Minibinder designs against a Bacteroidota tetracyclin repressor-like protein

The target is a tetracyclin repressor-like C-terminal domain-containing protein from Bacteroidota, possibly just one domain of it. All structures and binding effects described here are predicted by computation, and none is an experimental measurement.

Target sequence: MAAAPKKTSKKVEDIRTMIVEKYQENLLLEGKNPASVFAFCKDLEISEADFYAHFNDFGQVAAAFWMELFHKNISALEGSAEWEDFRTREKLLSFYFSFFEQLKSNRSYVLLVLDSKMFNLKKGSSDLSELKAAFKKWLNQILIEGRSREEIAGRSKFNDIYDDLFWYQFLFLMDFWRKDKSLGFESTDEAIEKSVNFSFDLIEKNAIDSAFDFGKFIFQNR

Starting design: DLEERLERYMRLFLRLLEAFADNRDDDRIDDETFRELREILAFTDGDDDDDEEIIERLRSSDDVRDVLEDLLVFFMKQFFKLYLELRRERERER

Predicted complex (target, then binder):
Amino acid sequence: MAAAPKKTSKKVEDIRTMIVEKYQENLLLEGKNPASVFAFCKDLEISEADFYAHFNDFGQVAAAFWMELFHKNISALEGSAEWEDFRTREKLLSFYFSFFEQLKSNRSYVLLVLDSKMFNLKKGSSDLSELKAAFKKWLNQILIEGRSREEIAGRSKFNDIYDDLFWYQFLFLMDFWRKDKSLGFESTDEAIEKSVNFSFDLIEKNAIDSAFDFGKFIFQNR
Amino acid sequence: DLEERLERYMRLFLRLLEAFADNRDDDRIDDETFRELREILAFTDGDDDDDEEIIERLRSSDDVRDVLEDLLVFFMKQFFKLYLELRRERERER
């Protein structure tokens, strides 16, 4: 029987948050997963039962970062007084700008995760699988609302193509941000605006000029 | 290679955009443009089973207007996907 940690704290910390934060610190310092759940829990002075109450493995801990970031951003956006006044395009723009602003405070960790050879852009078998599902579900909802408000042309027979389009757009922006060396991530801000205009100008009505502009931007930034 | 595939997709996409713009005010497209769209569909292959399923659904459509917008959206997706693959490939070479 491992002895319970014995210094009773005046403030009981959220064990889930402690696990996520300690895991991130371990990856930043060691570059790899902890040797075992046992060793990790011993270092954190919690029981394995405490760990398994929240996570089945370190993959779930890694996924929790993305899910918590996603939900925090959605809650902040949808809770704002201005949200219901935004058109569909502005809702997606606001999400991207807010999401990447949040990434700045976690840049070292995010770069480590996105540079990993385990990051697989073609398959949903990465730490991003739950983020992908949540993003596509949320995106689908705002597109449906946009169609009902006649902000988006409703002639598509294949909603799943739209979900995939915007997921790959999101991945493109994460990769762009990862490699962005511009002051204040000005180039990422431009990529957000141009890519959203590219997709929404075709969706809302036609704006063939936006598609040409984005194609030109992509070739210039190969 | 990936650059040639990206360039080929860009050229097909631009042809589709021109066809879409030229026929926007008229619900019927001329026979030459229709033939061109069908050739583009026939030469467009998916990279995986999900993409191939989408392409087969597009090929089976009776009405070009219903297919044209969805095909443009499919090409937009392929641009992001192929661009990401190209950038990752260039990182490995460095």
């Amino acid at each position: 029987m491992a002895a319970a940690p014995k210094k009773t704290s005046k403030k009981v910390e959220d064990i889930r948050t402690m696990i996520v934060e300690k895991y991130q610190e371990n990856l930043l310092l060691e570059g790899k997963n902890p040797a075992s759940v046992f060793a990790f829990c011993k270092d954190l002075e919690i029981s394995e039962a405490d760990f398994y109450a929240h996570f089945n493995d370190f993959g779930q801990v890694a996924a929790a970062f993305w899910m918590e970031l996603f939900h925090k951003n959605i809650s902040a956006l949808e809770g704002s007084a201005e949200w219901e006044d935004f058109r569909t395009r502005e809702k997606l723009l606001s999400f991207y700008f807010s999401f990447f602003e949040q990434l700045k405070s976690n840049r070292s960790y995010v770069l480590l995760v996105l540079d990993s050879k385990m990051f697989n852009l073609k398959k949903g078998s990465s730490d991003l699988s739950e983020l992908k599902a949540a993003f596509k579900k949320w995106l689908n909802q705002i597109l449906i609302e946009g169609r009902s408000r006649e902000e988006i042309a409703g002639r598509s027979k294949f909603n799943d193509i739209y979900d995939d389009l915007f997921w790959y757009q999101f991945l493109f922006l994460m990769d762009f941000w990862r490699k962005d060396k511009s002051l204040g991530f000005e180039s990422t801000d431009e990529a957000i605006e141009k890519s959203v205009n590219f997709s929404f100008d075709l969706i809302e009505k036609n704006a063939i000029d936006s598609a040409f502009d984005f194609g030109k931007f992509i070739f210039q930034n190969r | 290679d990936l650059e040639e595939r990206l360039e080929r997709y860009m050229r097909l996409f631009l042809r589709l955009l021109e066809a879409f713009a030229d026929n926007r005010d008229d619900d019927r497209i001329d026979d030459e443009t229709f033939r061109e769209l069908r050739e583009i569909l026939a030469f467009t292959d998916g990279d995986d089973d999900d993409d191939e399923e989408i392409i087969e659904r597009l090929r089976s459509s009776d009405d070009v207007r219903d297919v044209l917008e969805d095909l443009l959206v499919f090409f937009m997706k392929q641009f992001f996907k192929l661009y990401l693959e190209l950038r990752r490939e260039r990182e490995r070479e460095r």

The starting design is a helical minibinder of 94 residues. Its fourth helix lays Val73, Met76, Phe80 and Leu84 along a largely hydrophobic target surface that includes Leu165, Tyr168, Phe172, Phe198 and Leu202. Near the end of that helix, Glu91 pairs with the target's Arg178 and Lys179. The binder's first helix rests against the target's C-terminal region, and its third helix lies beside target Phe158 and Ile161. Every replacement below is in the binder and is judged against the parent, meaning the best design up to that point.

Design 1. Against the target, p.Phe80Ile with p.Arg87Glu makes for a worse predicted binder. In the parent, Phe80 nestles among target Leu165, Tyr168, Phe172 and Phe198, while Arg87, also on helix 4, hydrogen-bonds to the backbone of target Asn221. The variant cannot be placed reliably. A smaller, branched isoleucine may underfill the aromatic site, although the charge reversal could also contribute.

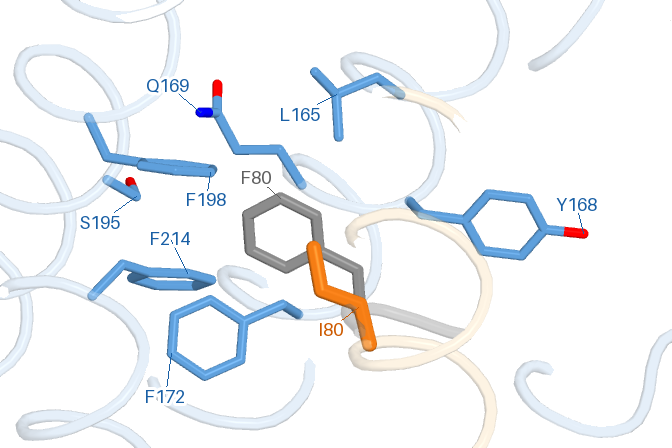
The p.Phe80Ile site, with the old side chain in gray, the new one in orange and target residues, including Leu165, Tyr168, Phe172 and Phe198, in blue. Throughout, dashed lines are the polar contacts of just the one model drawn; the text follows the consensus of the predictions, so the two can differ.

Design 2. With p.Met76Leu, predicted binding comes out weaker than for the parent. Met76 extends from helix 4 to the target's Leu165, Phe198, Ser199 and Leu202, and with leucine there no dependable binding arrangement emerges. Both side chains are hydrophobic, so shape is the likely issue: methionine's flexible, unbranched chain can enter spaces that a forked one cannot.

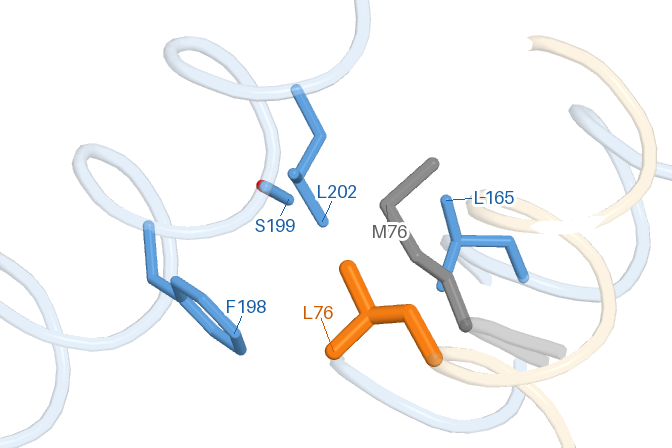
The p.Met76Leu site with target Leu165, Phe198, Ser199 and Leu202.

Design 3. The replacements here are p.Leu6Phe, p.Glu85Asp and p.Glu91Asp, and modelled binding worsens. Leu6, on helix 1, has no lasting target contact in the parent, whereas Glu85 forms a salt bridge with target Lys122, and Glu91 with target Arg178 and Lys179. The variant's position is uncertain. Aspartate keeps the charge but may fall short of those partners, though no replacement can be singled out.

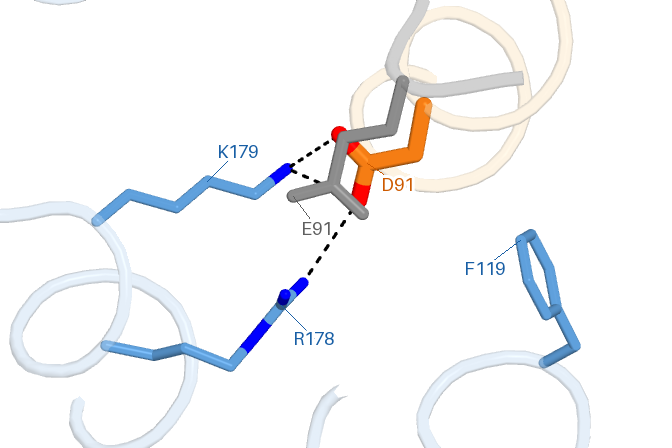
The p.Glu91Asp site with target Phe119, Arg178 and Lys179.

Design 4. Due to p.Glu56Asp, p.Phe79Leu and p.Tyr83Trp, the computed interaction is reinforced. Position 56, on helix 3, stays clear of the target. On helix 4, Leu79 grazes target Phe198, while Trp83 keeps the tyrosine's contact with target Phe172 but not with Ile218. The broader indole ring may suit this aromatic surface, but the contacts do not show which replacement helps. All three pass into the new parent.

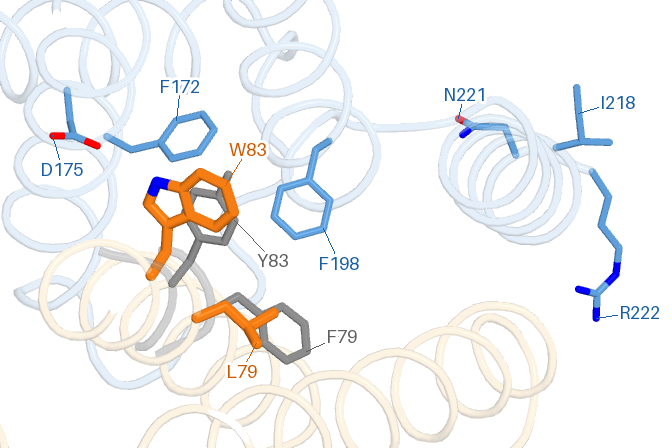
The p.Tyr83Trp and p.Phe79Leu sites with target residues including Phe172, Phe198 and Ile218.

Design 5. Combining p.Asp25Glu with p.Met76Leu makes for a far worse predicted binder. Asp25 sits in a binder loop without a regular target partner, while Met76 still lies against target Leu165, Phe198 and Leu202. The variant finds no convincing placement. Since the leucine is unfavorable alone in design 2, it is the likelier cause.

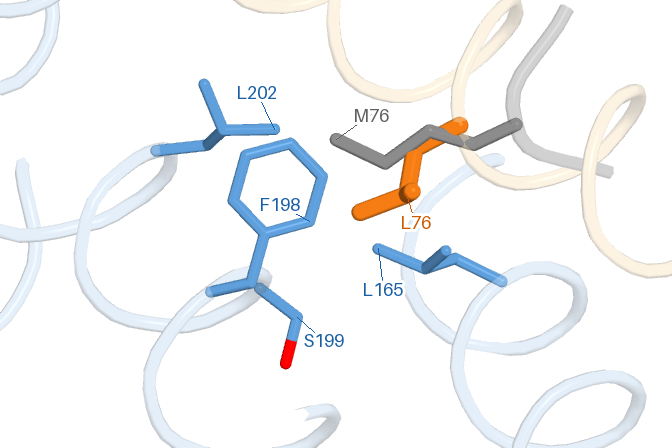
The p.Met76Leu site beside the target's Leu165, Phe198, Ser199 and Leu202.

Design 6. With p.Asp70Pro and p.Glu91Ala, binding is expected to be weaker than for the parent. Asp70, on helix 4, hydrogen-bonds to target Ser156 and the backbone of Lys157 and Phe158. Proline retains only the packing against Phe158, and Ala91 gives up the salt bridges to target Arg178 and Lys179. Losing polar anchors at both ends of the helix plausibly explains the decline.

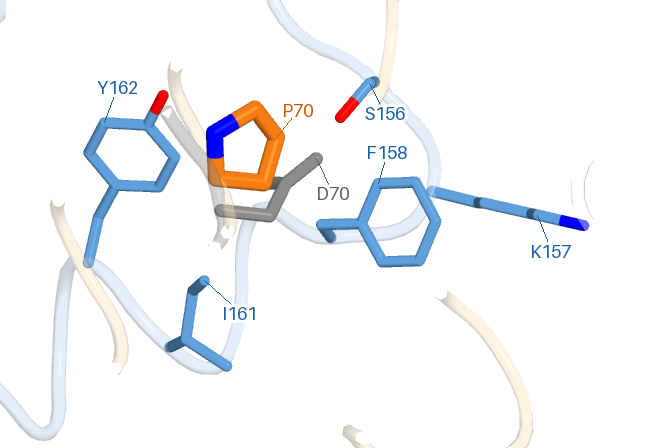
The p.Asp70Pro site with target residues including Ser156, Lys157 and Phe158.

Design 7. Here the replacements are p.Phe20Arg and p.Asp70Glu, and predicted binding improves. On helix 1, Phe20 lies against target Arg155 and Leu202; arginine instead hydrogen-bonds to the Leu202 backbone and rests on Lys205. Glu70 trades the aspartate's hydrogen bonds for packing against target Arg155, while still touching Phe158. Long polar side chains may suit this rim of the site, but their shares cannot be separated. Both are carried forward.

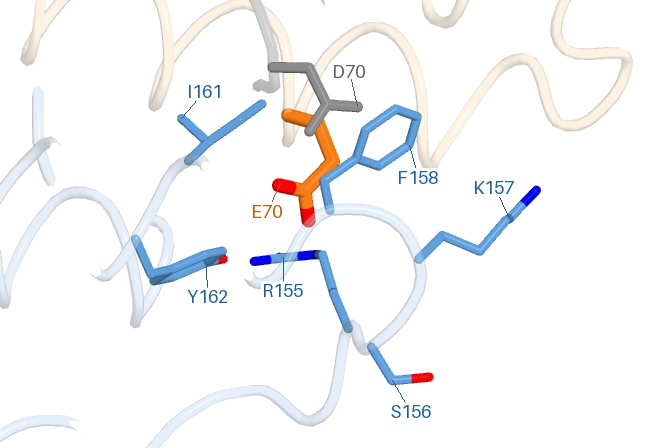
The p.Asp70Glu site with target residues including Arg155, Ser156, Phe158 and Tyr162.

Design 8. Due to p.Leu72Met and p.Leu86Trp, the modelled interaction is severely undermined. On helix 4, Leu72 presses against target Leu202 and Leu86 only brushes target Arg222. Neither new side chain keeps a consistent contact, and binder Arg20 loses its packing on target Lys205. Leucine may fit Leu202 better than methionine does, or the bulky tryptophan may disturb the binder itself.

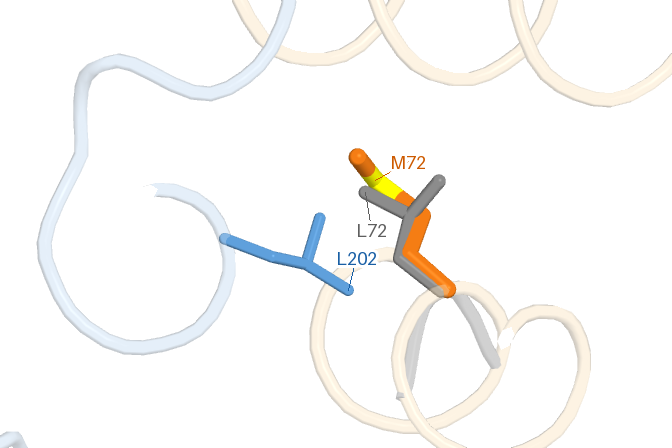
The p.Leu72Met site with target Leu202.

Design 9. Against the target, p.Arg57Asn makes for an essentially unchanged predicted binder. Arg57, on helix 3, forms a salt bridge with target Asp160 and a hydrogen bond to the Lys157 backbone. Asparagine loses both but still touches target Phe158. Those polar links seem to add little, perhaps because water competes for them. The parent keeps its arginine.

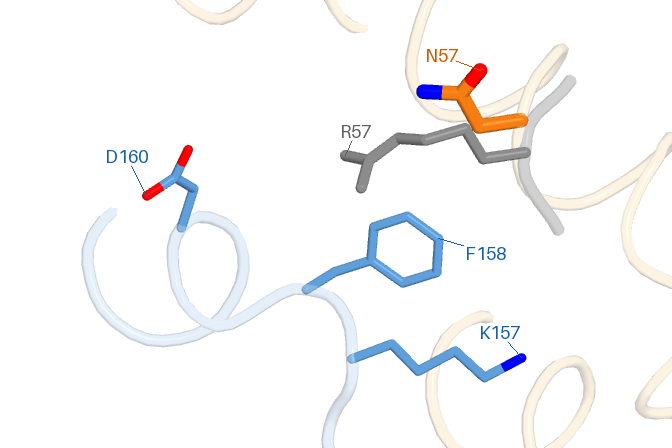
The p.Arg57Asn site with target Lys157, Phe158 and Asp160.

Design 10. With p.Lys77Leu and p.Glu91His, computed binding comes out weaker than for the parent. Lys77, midway along helix 4, lays its hydrocarbon stem on target Leu165 and Tyr168 and pairs its charge with Asp164. Leucine preserves the hydrophobic contacts but not the salt bridge. His91 makes only glancing contact with target Lys179 and none with Arg178. Either loss of charge pairing could account for the result.

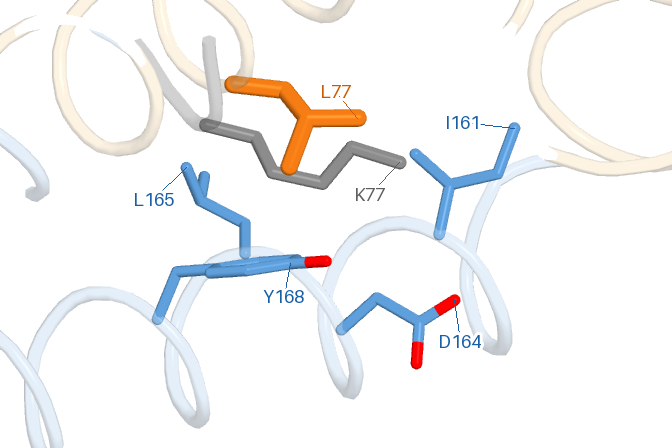
The p.Lys77Leu site with target Ile161, Asp164, Leu165 and Tyr168.

Design 11. The changes in this design are p.Arg20Phe and p.Lys77Glu, and predicted binding worsens sharply. The first removes the arginine that bonds to the target's Leu202 backbone. The second puts an acid where lysine pairs with target Asp164. No trustworthy complex is obtained. Earlier parents accommodate Phe20, which makes repulsion from Asp164 the stronger suspect, though it is not tested alone.

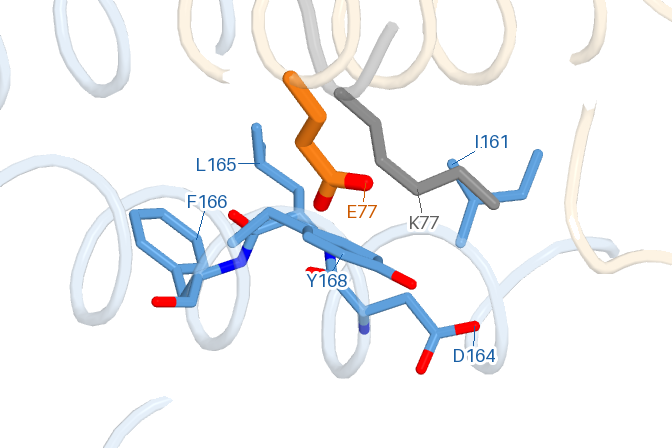
The p.Lys77Glu variant laid onto the parent's pose, with target residues including Asp164, Leu165 and Tyr168.

Design 12. Due to p.Leu72Ala, p.Val73Ile and p.Arg88Ala, the predicted interaction is undermined. All three lie on helix 4. Ala72 scarcely reaches target Leu202, Ile73 keeps the valine's contacts with target Ile161 and Tyr162, and Ala88 loses the arginine's contact with target Asn120. The two truncations look the likelier causes. As in design 8, a decline accompanies poorer packing on Leu202.

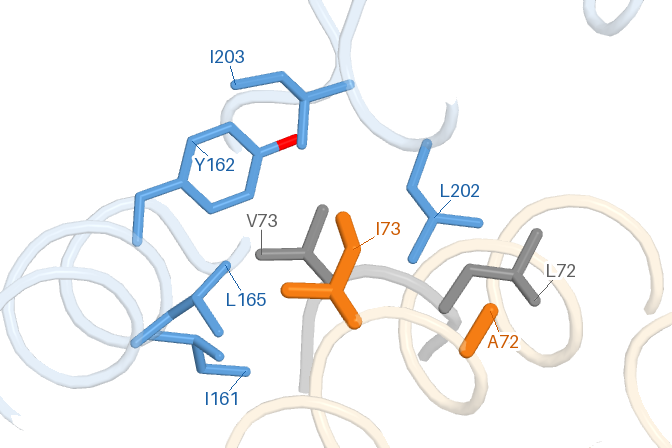
The p.Val73Ile and p.Leu72Ala sites with target residues including Ile161, Tyr162 and Leu202.

Design 13. Together, p.Glu18Asp, p.Leu58Ser and p.Glu69Asn make for a worse binder in the predictions. In the parent, Glu18 on helix 1 skims target Ile208, Leu58 on helix 3 lies against target Phe158, and Glu69 on helix 4 meets target Arg155. Each shorter side chain loses its partner. Serine is a poor hydrophobic match for a phenylalanine ring, but lost reach at the other positions may matter too.

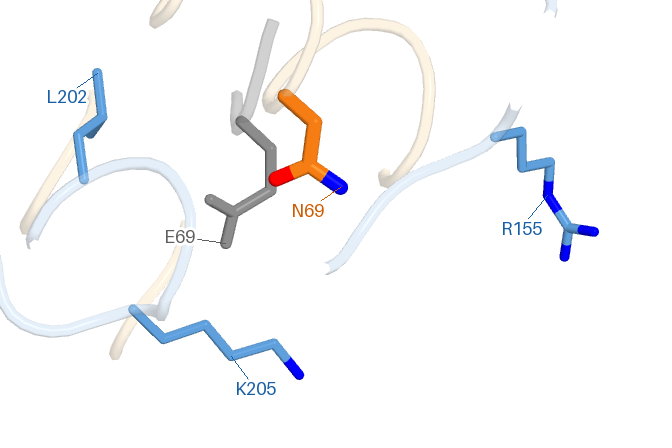
The p.Glu69Asn site with target Arg155, Leu202 and Lys205.

Design 14. With p.Asp22Glu and p.Leu37Val, modelled binding comes out stronger than for the parent. Neither position, on helices 1 and 2 respectively, holds a target contact before or after, so any effect is presumably indirect. Elsewhere, binder Phe80 and Trp83 gain packing on target Phe198, and binder Phe13 on target Ala211, while some peripheral contacts disappear. The helices may sit a little differently. Both replacements are retained.

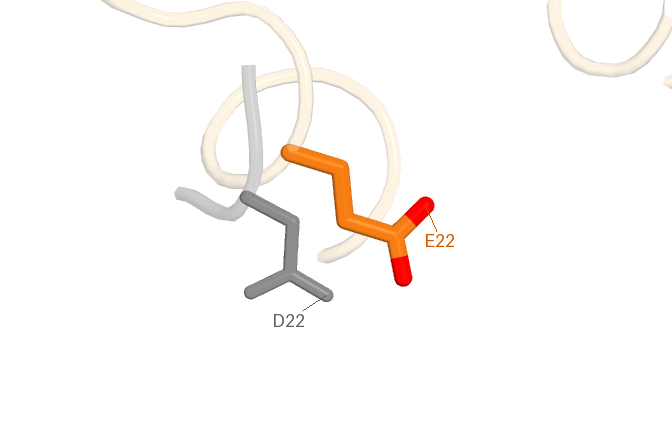
The p.Asp22Glu site, with no target residue near enough to be drawn.

Design 15. The replacement here is p.Leu84Pro, and predicted binding holds about level. Leu84 touches the target's Leu121, Leu171 and Asp175, whereas proline touches Phe172 and Asp175. Binder Phe80 and Trp83 lose contact with target Phe198, and Leu79 gains it. Proline usually strains a helix, and the contacts do not fully explain this tolerance. The parent stays as it is.

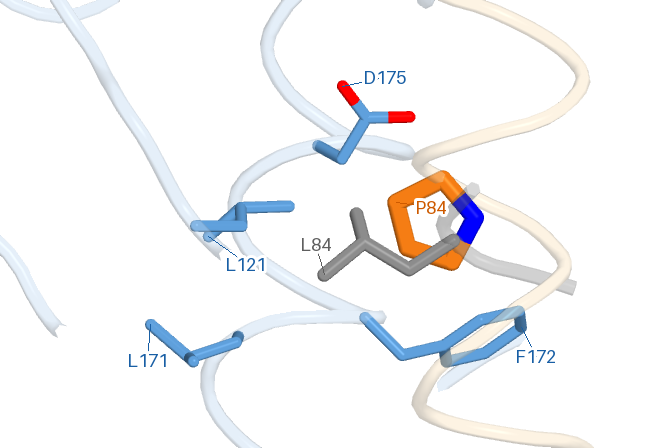
The p.Leu84Pro site with target Leu121, Leu171, Phe172 and Asp175.

Design 16. Due to p.Asp66Tyr and p.Glu91Arg, the computed interaction is badly undermined. Tyr66, early in helix 4, loses the aspartate's salt bridge to target Arg155. Arg91 forfeits the bridges to target Arg178 and Lys179 and brings a positive charge up against the latter. Binder positions 57, 58 and 70 also lose contact with target Phe158. Mismatches at two basic patches probably combine.

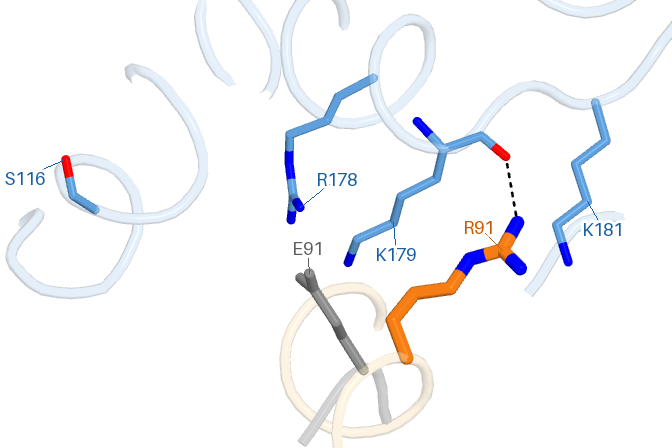
The p.Glu91Arg site with target Ser116, Arg178, Lys179 and Lys181.

Design 17. Against the target, p.Glu69Gln makes for a better predicted binder. Glu69 lies against target Arg155, whereas glutamine hydrogen-bonds to the backbone of target Leu202. Binder Asp66 gains packing on Arg155, and Glu70 a hydrogen bond to its backbone. Unlike a carboxylate, an amide can donate to a backbone carbonyl, and glutamine appears to have the reach that asparagine lacks in design 13. The replacement is kept.

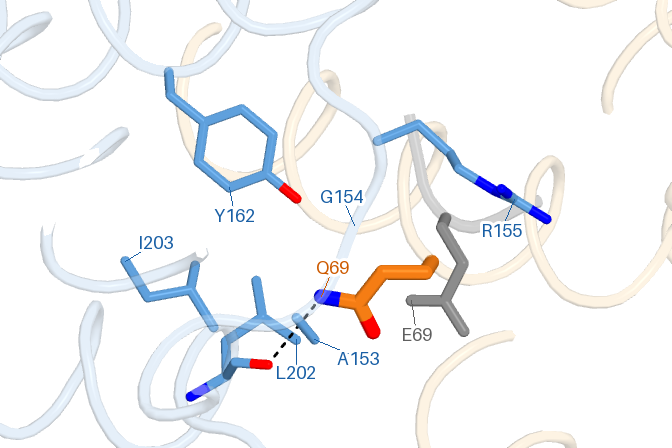
The p.Glu69Gln site with target residues including Arg155, Tyr162 and Leu202.

Design 17 is the best overall, with a confidently modelled interface and far better predicted binding than the start. It carries p.Phe20Arg, p.Asp22Glu, p.Leu37Val, p.Glu56Asp, p.Glu69Gln, p.Asp70Glu, p.Phe79Leu and p.Tyr83Trp.

Final design: DLEERLERYMRLFLRLLEARAENRDDDRIDDETFREVREILAFTDGDDDDDEEIIDRLRSSDDVRDVLQELLVFFMKQLFKLWLELRRERERER

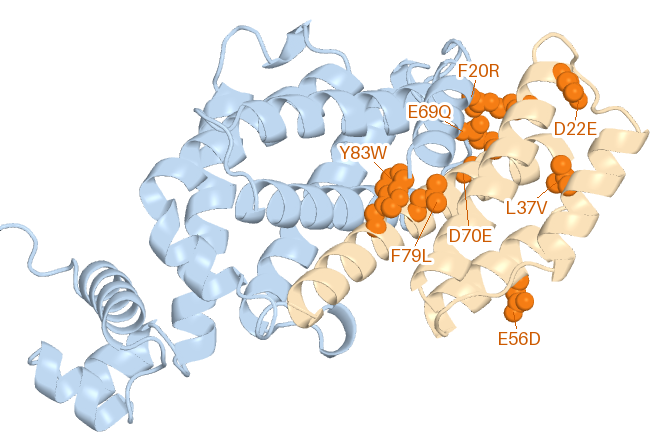
The whole final complex, with the target in pale blue, the binder in pale orange and side chains that differ from the start as orange spheres.

The predictions favor a binder whose fourth helix fills the target's hydrophobic surface with closely fitting side chains. Methionine at binder position 76, against target Leu165, Phe198 and Leu202, has direct support from a single replacement. Leu72 against target Leu202, and the aromatic Phe80 and Trp83 against target Phe172 and Phe198, are also favored, though only on evidence from combined changes.

Around that core, the predictions favor matched charges and polar side chains with enough reach. Binder Gln69, whose benefit is seen in isolation, and Arg20 both bond to the target's Leu202 backbone. Asp66 and Glu70 engage target Arg155, Lys77 faces target Asp164, and Glu91 pairs with target Arg178 and Lys179. Every design that replaces Lys77 or Glu91 fares worse, although always with other changes present. Binder positions 57 and 84 each tolerate the one alternative tried.

The changes to avoid, on these predictions, are leucine at binder position 76, smaller side chains at the hydrophobic contacts, and shortening or neutralizing Glu91. An acid at position 77 or a base at position 91 looks especially risky, since each sets like charges face to face.